# Side-chain replacements in a minibinder against tropinone reductase-like 1

The target is tropinone reductase-like 1 from Hibiscus syriacus.

Target sequence: MDTQHVQQCRCVDKLGENVSFIHCDVSNEDDICNLIYATVLRHGKLDIMYNNAGIMDVPTIGGALDAKRSDLEKIFEVNLMGAFLGAKHAARVMIAQRKGCILFTASACTCIAGLASHNYSPTKYAILGLVKNLTPDLEQYGVRVNCVRLTPS

Starting binder sequence: MRIRVRGEDVAILIAIPKEAGGTEFLILKRKNAEIDFDADDDTLNVTITDPDGSETTIPVPLQ

This is the structural model for those sequences.
């Protein structure tokens, strides 16, 4: 990939002045609040929040006894807490708007056992639970909640 | 799964992994555009179709 992950390809440059980037530590609730506030201040609304932040614990993959609490804590802070906080604060804006869409990234590891580490896999199962539980709550405000999954179709 | 959004004024936040670690959010605002989210393998393809029919696709690594 190109030298900067934030700019995944040169096609971002074609979009001009209505494209910008903001750093956000998704495990830090203040960062998420500032991100959402800045977006609404600049653009007056938020239509889609895509919570795609995540990390993997490589090369710590091993047996059940090799999993460490500290590694699990790090992954949960980003993959789960970050997704939850992103959804929470996006929802705050979208509920007031009576419109919006909150998206998450699912993983094949929730369909096929053994594809991911013992630390990573539970966070992706937790995302599915979060999506299922948030859906009826937010639907009443016209806010959609869904996962983007890896599919061959 | 394919997710499509369109409208007269659309504001979108997308989490993008940084090469140095951490996350940056792409803030995208478009008028009268259609935006498609379609995942393939390890990549989310975000396609913006502007009113003149031109398309721009941003590949985002899935996390």
């Amino acid at each position: 990939m190109d030298t900067q992950h934030v700019q995944q390809c040169r096609c971002v440059d074609k979009l001009g002045e209505n494209v910008s980037f903001i750093h956000c530590d998704v495990s830090n609730e203040d960062d998420i609040c500032n991100l959402i506030y800045a977006t609404v201040l600049r653009h007056g609304k938020l239509d889609i929040m895509y919570n795609n932040a995540g990390i993997m614990d490589v090369p710590t993959i091993g047996g059940a006894l090799d999993a460490k609490r500290s590694d699990l804590e790090k992954i949960f802070e980003v993959n789960l807490m970050g997704a939850f906080l992103g959804a929470k604060h996006a929802a705050r804006v979208m509920i007031a708007q009576r419109k919006g869409c909150i998206l998450f990234t699912a993983s094949a590891c929730t369909c096929i056992a053994g594809l991911a580490s013992h630390n990573y896999s539970p966070t992706k199962y937790a995302i599915l639970g979060l999506v299922k539980n948030l859906t009826p709550d937010l639907e009443q405000y016209g806010v959609r909640v869904n996962c983007v999954r890896l599919t061959p179709s | 799964m394919r997710i499509r959004v369109r409208g007269e004024d659309v504001a979108i936040l997308i989490a993008i992994p940084k090469e140095a670690g951490g996350t940056e959010f792409l803030i995208l605002k478009r008028k009268n555009a259609e935006i498609d989210f379609d995942a393939d393998d390890d990549t989310l393809n975000v396609t913006i179709t502007d009113p003149d029919g031109s398309e721009t696709t941003i590949p985002v690594p899935l996390q």

All structures and binding outcomes are computed predictions, with no experimental measurement behind them.

## Round 1

Binder Gly7, a strand residue with no steady target contact, changes to Gln. Placed in the starting design, this replacement leaves predicted binding about where it was. Gln7 hydrogen-bonds to target Asp47 without evident benefit and is not kept.

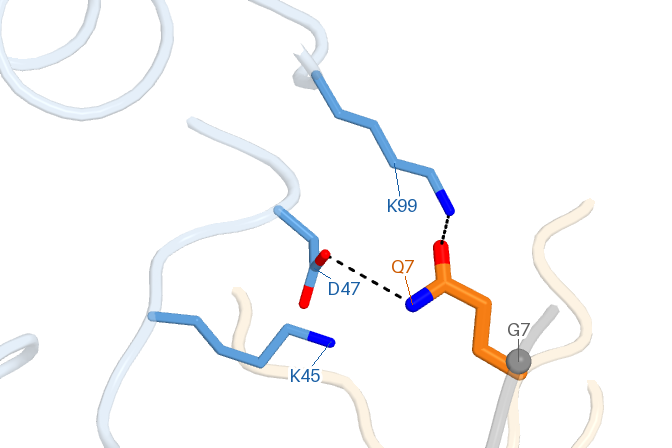
Gly7 to Gln near target Lys45, Asp47 and Lys99, with the old side chain gray, the new one orange and target residues blue. Each close-up shows one of several predicted models, with close polar atoms joined by dashes; only those that persist from model to model count as bonds in the text.

## Round 2

Binder Ala15, which pairs with the backbone of target Tyr50 and rests against Asn52 and Ala53, changes to Trp. Binder Pro17, grazing target Asn52, becomes Leu. For this pair, predicted binding is lower. Trp15 reaches target Val26, Gly82 and Ala83, and Leu17 meets Gly54 and Ile55. The added bulk may disturb the neighboring binder strand, where Thr23 and Glu24 lose packing.

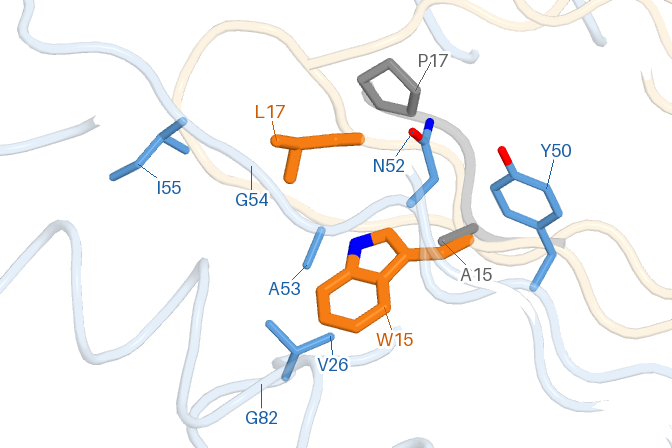
Ala15 to Trp and Pro17 to Leu, with target Val26, Tyr50, Asn52 and Ile55.

## Round 3

The binder replacements are Phe37 to Gln, Pro59 to Ser and Gln63 to Ala. Phe37 lies against target Ile48 and Leu103, Pro59 makes little contact, and Gln63 touches Asn52 and Gly54. Compared with the working design, the variant is predicted to bind more weakly. Gln37 trades hydrophobic packing for a hydrogen bond to the target Arg149 backbone, and Ala63 keeps its backbone bonds but packs less. Either loss could contribute.

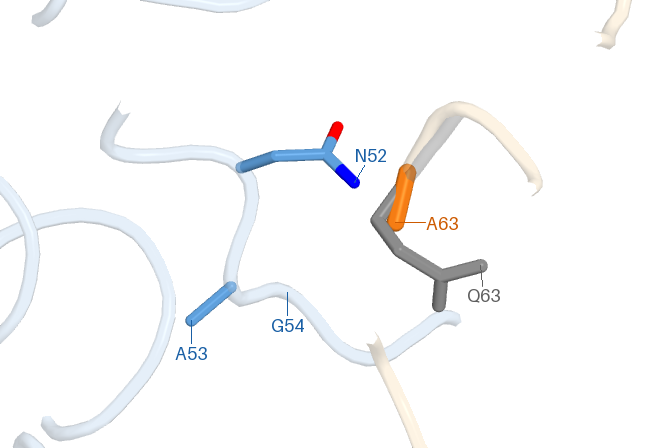
Gln63 to Ala beside target Asn52, Ala53 and Gly54.

## Round 4

Binder Leu13, contacting target Leu35, Thr39, Leu46 and Met49, changes to Asn. Binder Phe25, against target Cys24, Val26, Leu35 and Met49, becomes Met. The variant is predicted to bind less avidly than the working design. Asn13 hydrogen-bonds to target Thr39 but puts a polar amide in largely hydrophobic surroundings, while Met25 loses target Val26. Both are plausible costs.

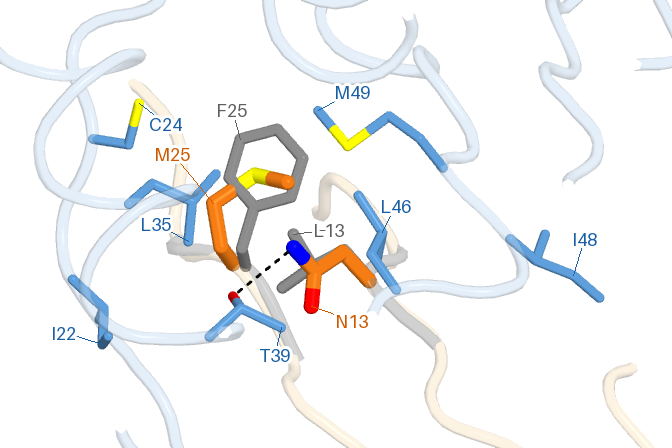
Leu13 to Asn and Phe25 to Met, with target Cys24, Leu35, Thr39 and Met49.

## Round 5

Binder Leu13, with the same contacts, changes to Ala alone. Following this replacement, predicted binding is enhanced, and the variant becomes the working design. Ala13 gives up the side-chain packing but retains backbone hydrogen bonds to target Ile48 and Tyr50. Binder Ile27 and Leu28 gain contacts, suggesting that a smaller residue lets the adjacent strand settle against the target.

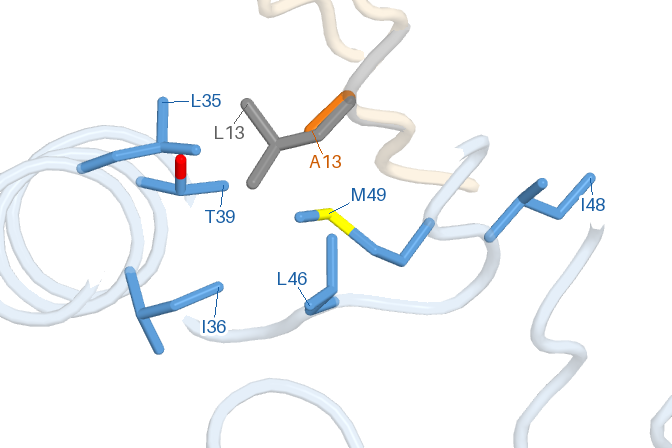
Leu13 to Ala among target Leu35, Thr39, Leu46 and Met49.

## Round 6

Binder Ile27, touching target Ser20, Ile22, Thr39 and Arg42, changes to Glu, and binder Phe37, on target Ile48, to Ile. In the working design, these replacements shift predicted binding very unfavorably. Glu27 forms a salt bridge with target Arg42 and hydrogen bonds to Ser20 and His43, while Ile37 still touches Ile48. Partly burying a charge may cost more than these bonds return, though the lost aromatic ring could also matter.

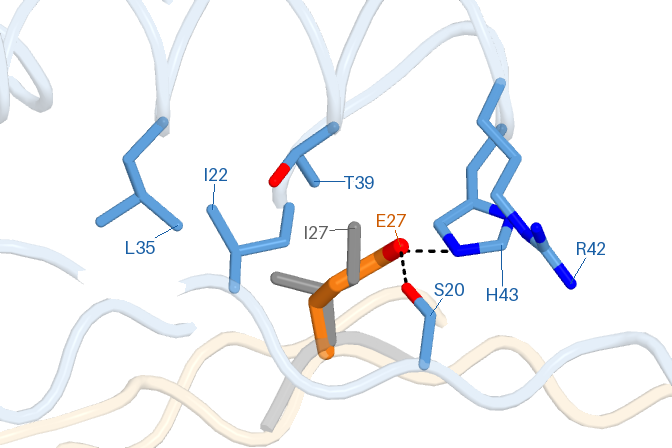
Ile27 to Glu, with target Ser20, Ile22, Arg42 and His43.

## Round 7

The binder replacements are Gly7 to Gln, Ala11 to Val and Glu19 to Ile. Of the old residues, only Ala11 makes firm contact, packing against target Lys45 and pairing with Asp47 and Ile48. For this set, predicted binding is steady, and nothing is carried forward. New contacts with target Asp47, Lys99, His43 and His5 may be offset by packing lost at binder Ile27 and Leu28.

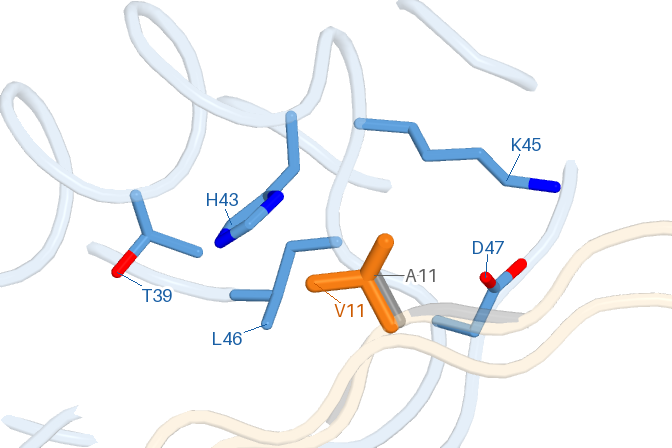
Ala11 to Val near target His43, Lys45 and Asp47.

## Round 8

Binder Phe37, on target Ile48, changes to Val. In the binder's tail, Leu62, on target Thr105, becomes Tyr, and Gln63, whose backbone bonds to target Asn52 and Tyr120, becomes Glu. Against the working design, the variant is predicted to bind far more weakly. Val37 and Glu63 only brush the target, and Tyr62 shifts to target Leu150. Loosening two separate contact sites probably explains the drop.

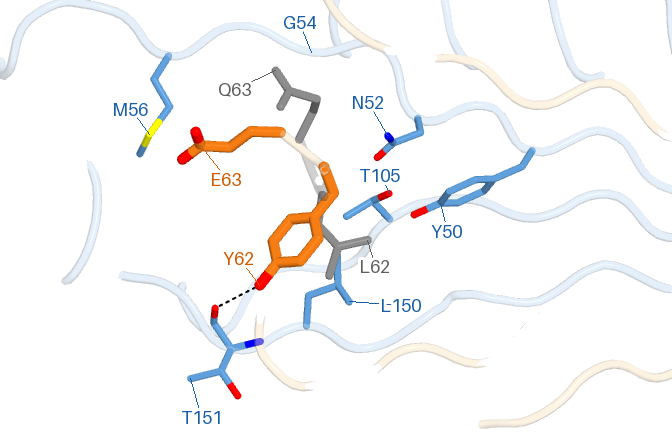
Leu62 to Tyr and Gln63 to Glu, with target Asn52, Gly54, Thr105 and Leu150.

## Round 9

The binder replacements are Val5 to Ala, Leu26 to Tyr and Leu44 to Asp. The old residues rest on target Ile48, Phe21 and Tyr50, respectively. The variant is expected to bind much less avidly than the working design. Tyr26 still meets target Phe21, but Ala5 and Asp44 make no steady contact. Lost hydrophobic cover is a reasonable explanation, although Tyr26 may share responsibility.

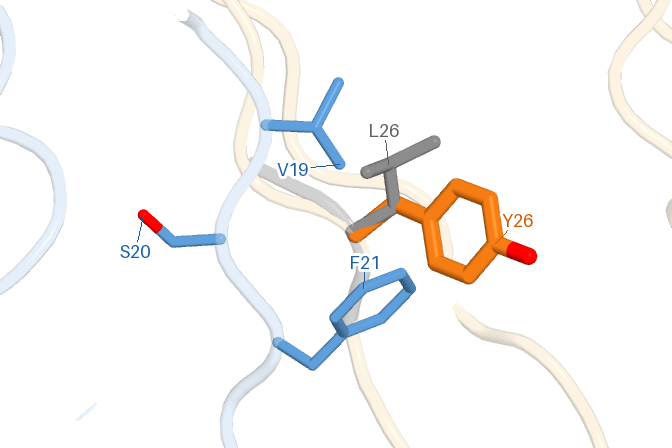
Leu26 to Tyr beside target Val19, Ser20 and Phe21.

## Round 10

Binder Phe25, contacting target Cys24, Val26, Leu35 and Met49, changes to Val. Following this single replacement, predicted binding is greatly reduced. Val25 preserves backbone pairing with target Ile22 but packs only against Leu35. The pocket appears to need a large hydrophobic side chain.

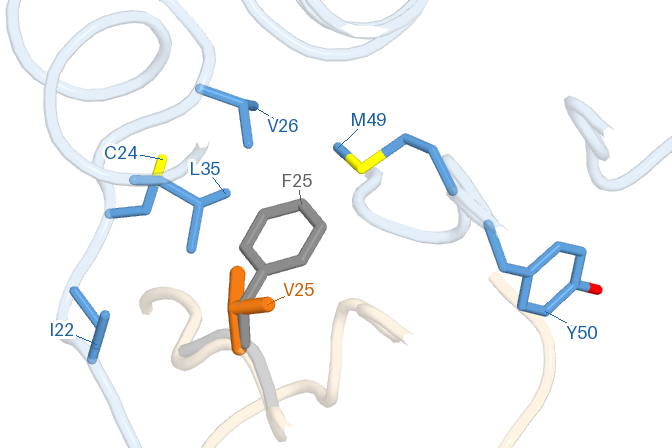
Phe25 to Val, with target Cys24, Val26, Leu35 and Met49.

## Round 11

Along one binder strand, Asp9 changes to Glu, Val10 to Ile and Ile16 to Val. Asp9 bonds through its backbone to target Lys45, Val10 touches Asp47, and Ile16 grazes Phe21. Together, the replacements shift predicted binding favorably, and all three enter the working design. Glu9 and Ile10 keep the earlier contacts, while Val16 now packs against target Phe21. A closer fit is plausible, but no single replacement can be credited.

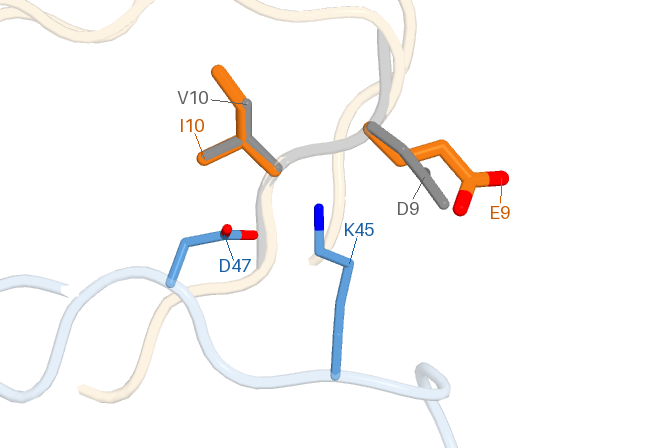
Asp9 to Glu and Val10 to Ile near target Lys45 and Asp47.

## Round 12

The binder replacements are Glu9 to Tyr, Phe25 to Tyr and Leu62 to Phe. Glu9 bonds to target Lys45, Phe25 occupies its pocket, and Leu62 touches target Tyr50, Thr105 and Leu150. For this combination, predicted binding is lower. Tyr9 keeps its backbone bond, Tyr25 bonds to target Asn51 but loses Val26, and Phe62 moves toward Val148 and Arg149. Binder Ala11 and Thr23 each lose a backbone hydrogen bond, suggesting that the bulkier rings strain the strand pairing.

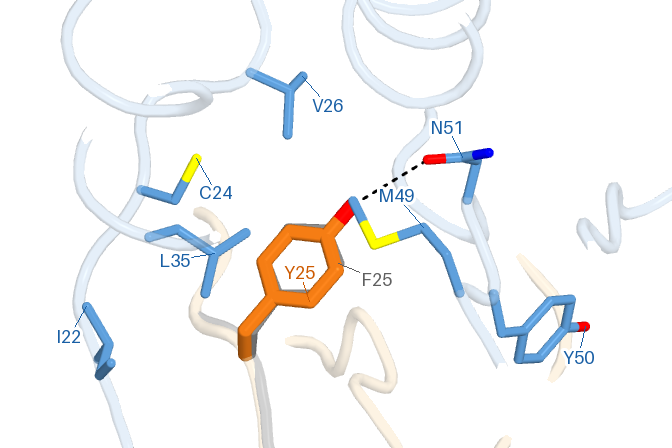
Phe25 to Tyr, with target Val26, Leu35, Met49 and Asn51.

## Round 13

Binder Ala39, just reaching target Val148 and Arg149, changes to Gly, and binder Leu44, on target Tyr50, to Met. The variant and the working design are predicted to bind about equally, so neither replacement is kept. Gly39 has no steady contact, while Met44 retains target Tyr50 and adds Val148, apparently preserving the hydrophobic role.

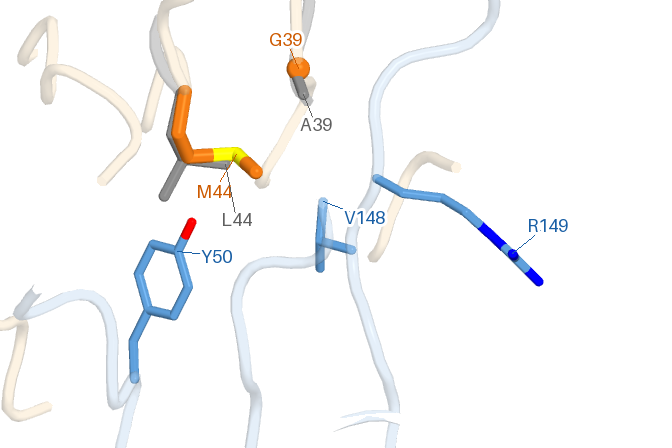
Ala39 to Gly and Leu44 to Met, with target Tyr50, Val148 and Arg149.

## Round 14

Binder Gln63, which touches target Gly54 and bonds through its backbone to Asn52, Tyr120 and Lys124, changes to Arg. The variant is predicted to bind less avidly than the working design. Arg63 loses those bonds and only skims target Gly54. A long, positive side chain may be poorly suited to a site near target Lys124.

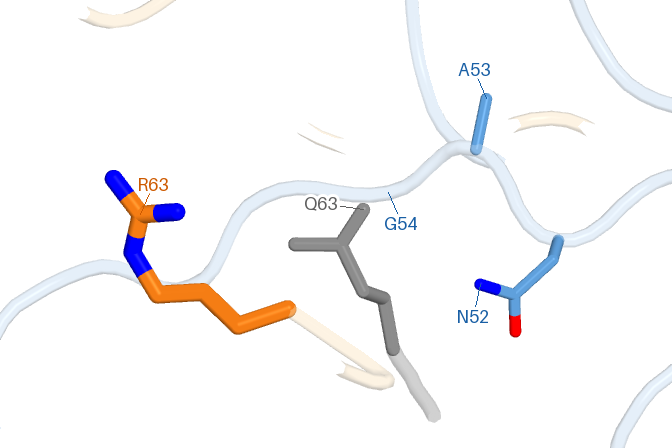
Gln63 to Arg beside target Asn52, Ala53 and Gly54.

## Round 15

Binder Ala13, paired with target Ile48 and Tyr50, changes to Ile, and binder Leu26, on target Phe21, to Tyr. Following these replacements, predicted binding is greatly reduced. The complex cannot be modelled with confidence, so new contacts are unknown. Crowding at position 13 would fit round 5, but Tyr26 also accompanies the large loss in round 9.

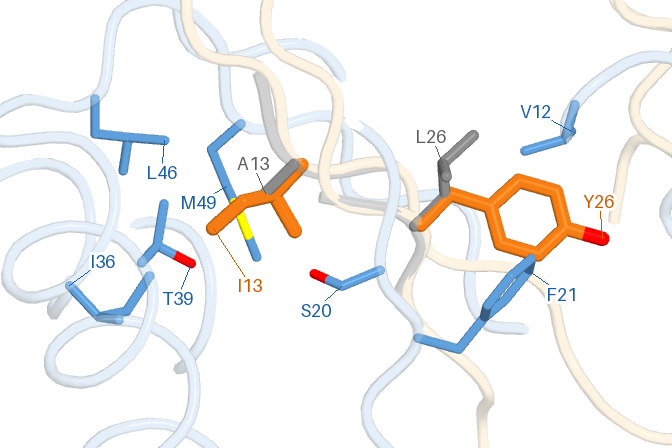
Ala13 to Ile and Leu26 to Tyr, with target Phe21, Thr39, Leu46 and Met49.

## Round 16

Binder Ala11, against target Lys45, changes to Val, and binder Ile12, against target Ile48, to Leu. Placed in the working design, the pair shifts predicted binding favorably and is kept. Val11 adds target His43 and Leu46, Leu12 stays on Ile48, and binder Ile3 and Ile10 gain packing. Val11 also belongs to the neutral set in round 7, so the gain may depend on Leu12 or other neighbors.

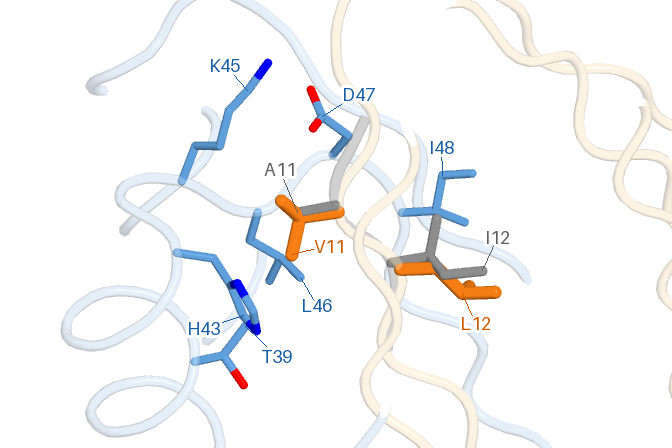
Ala11 to Val and Ile12 to Leu, with target His43, Lys45, Leu46 and Ile48.

## Round 17

Binder Gln63, lying along target Asn52, Ala53 and Gly54 with a backbone bond to Tyr120, changes to Asp. For this replacement, predicted binding is steady, and Gln63 stays. Asp63 hydrogen-bonds to target Tyr120 and forms a salt bridge with Lys124, perhaps compensating for lost packing on Asn52 and Ala53.

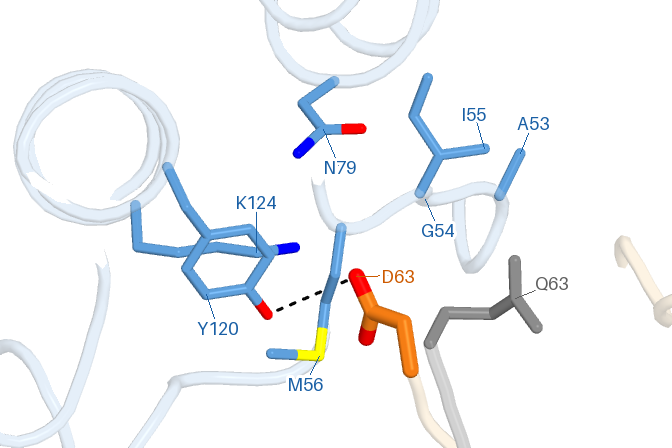
Gln63 to Asp, with target Gly54, Tyr120 and Lys124.

## Round 18

The binder replacements are Ile14 to Val, Val16 to Ala and Lys18 to Arg. Ile14 touches target Tyr50, Val16 touches Val6 and Phe21, and Lys18 hydrogen-bonds to His23. The variant is predicted to bind about as well as the working design and is not adopted. Val14 retains target Tyr50, Ala16 loses contact, and Arg18 rests against His23, suggesting some tolerance along this stretch.

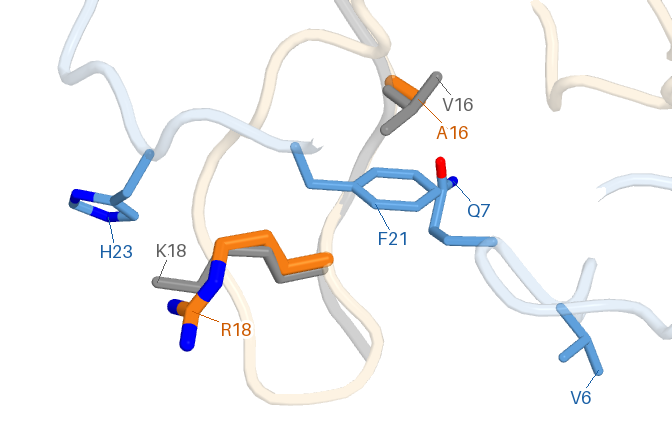
Val16 to Ala and Lys18 to Arg, with target Val6, Phe21 and His23.

## Final design and target preferences

The best design comes from round 16 and carries Asp9 to Glu, Val10 to Ile, Ala11 to Val, Ile12 to Leu, Leu13 to Ala and Ile16 to Val. Its interface is modelled with confidence, and its predicted binding is far better than the starting design's.

Final binder sequence: MRIRVRGEEIVLAIAVPKEAGGTEFLILKRKNAEIDFDADDDTLNVTITDPDGSETTIPVPLQ

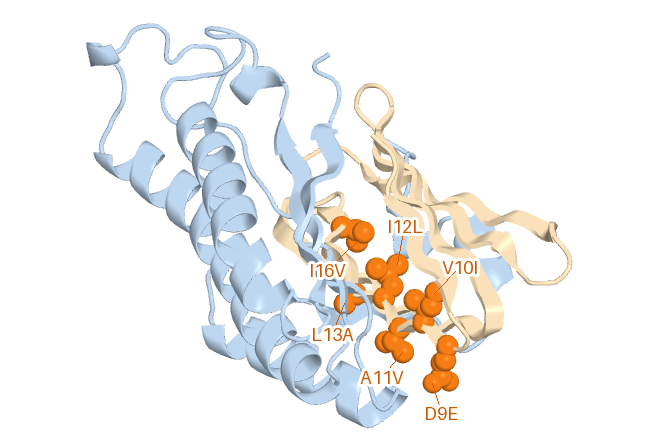
The final complex, with the target pale blue, the binder pale orange and side chains that differ from the start as orange spheres.

The predictions favor two binder strands paired with the target backbone: residues 11 to 15 along target Asp47 to Tyr50, and residues 23 to 29 along target Asn18 to Cys24. Single replacements give the clearest side-chain preferences, namely a small Ala at binder position 13, a large hydrophobic Phe at 25, and Gln or Asp rather than Arg at 63.

Combined replacements more tentatively favor Val11 with Leu12, a small residue at 15, Leu26 and Ile27, and hydrophobic cover for target Ile48 and Tyr50 from binder Val5, Phe37 and Leu44 or Met44. The predictions argue against crowding the paired strands, shrinking Phe25, or exchanging hydrophobic packing for polar groups, even when those groups add a hydrogen bond or salt bridge.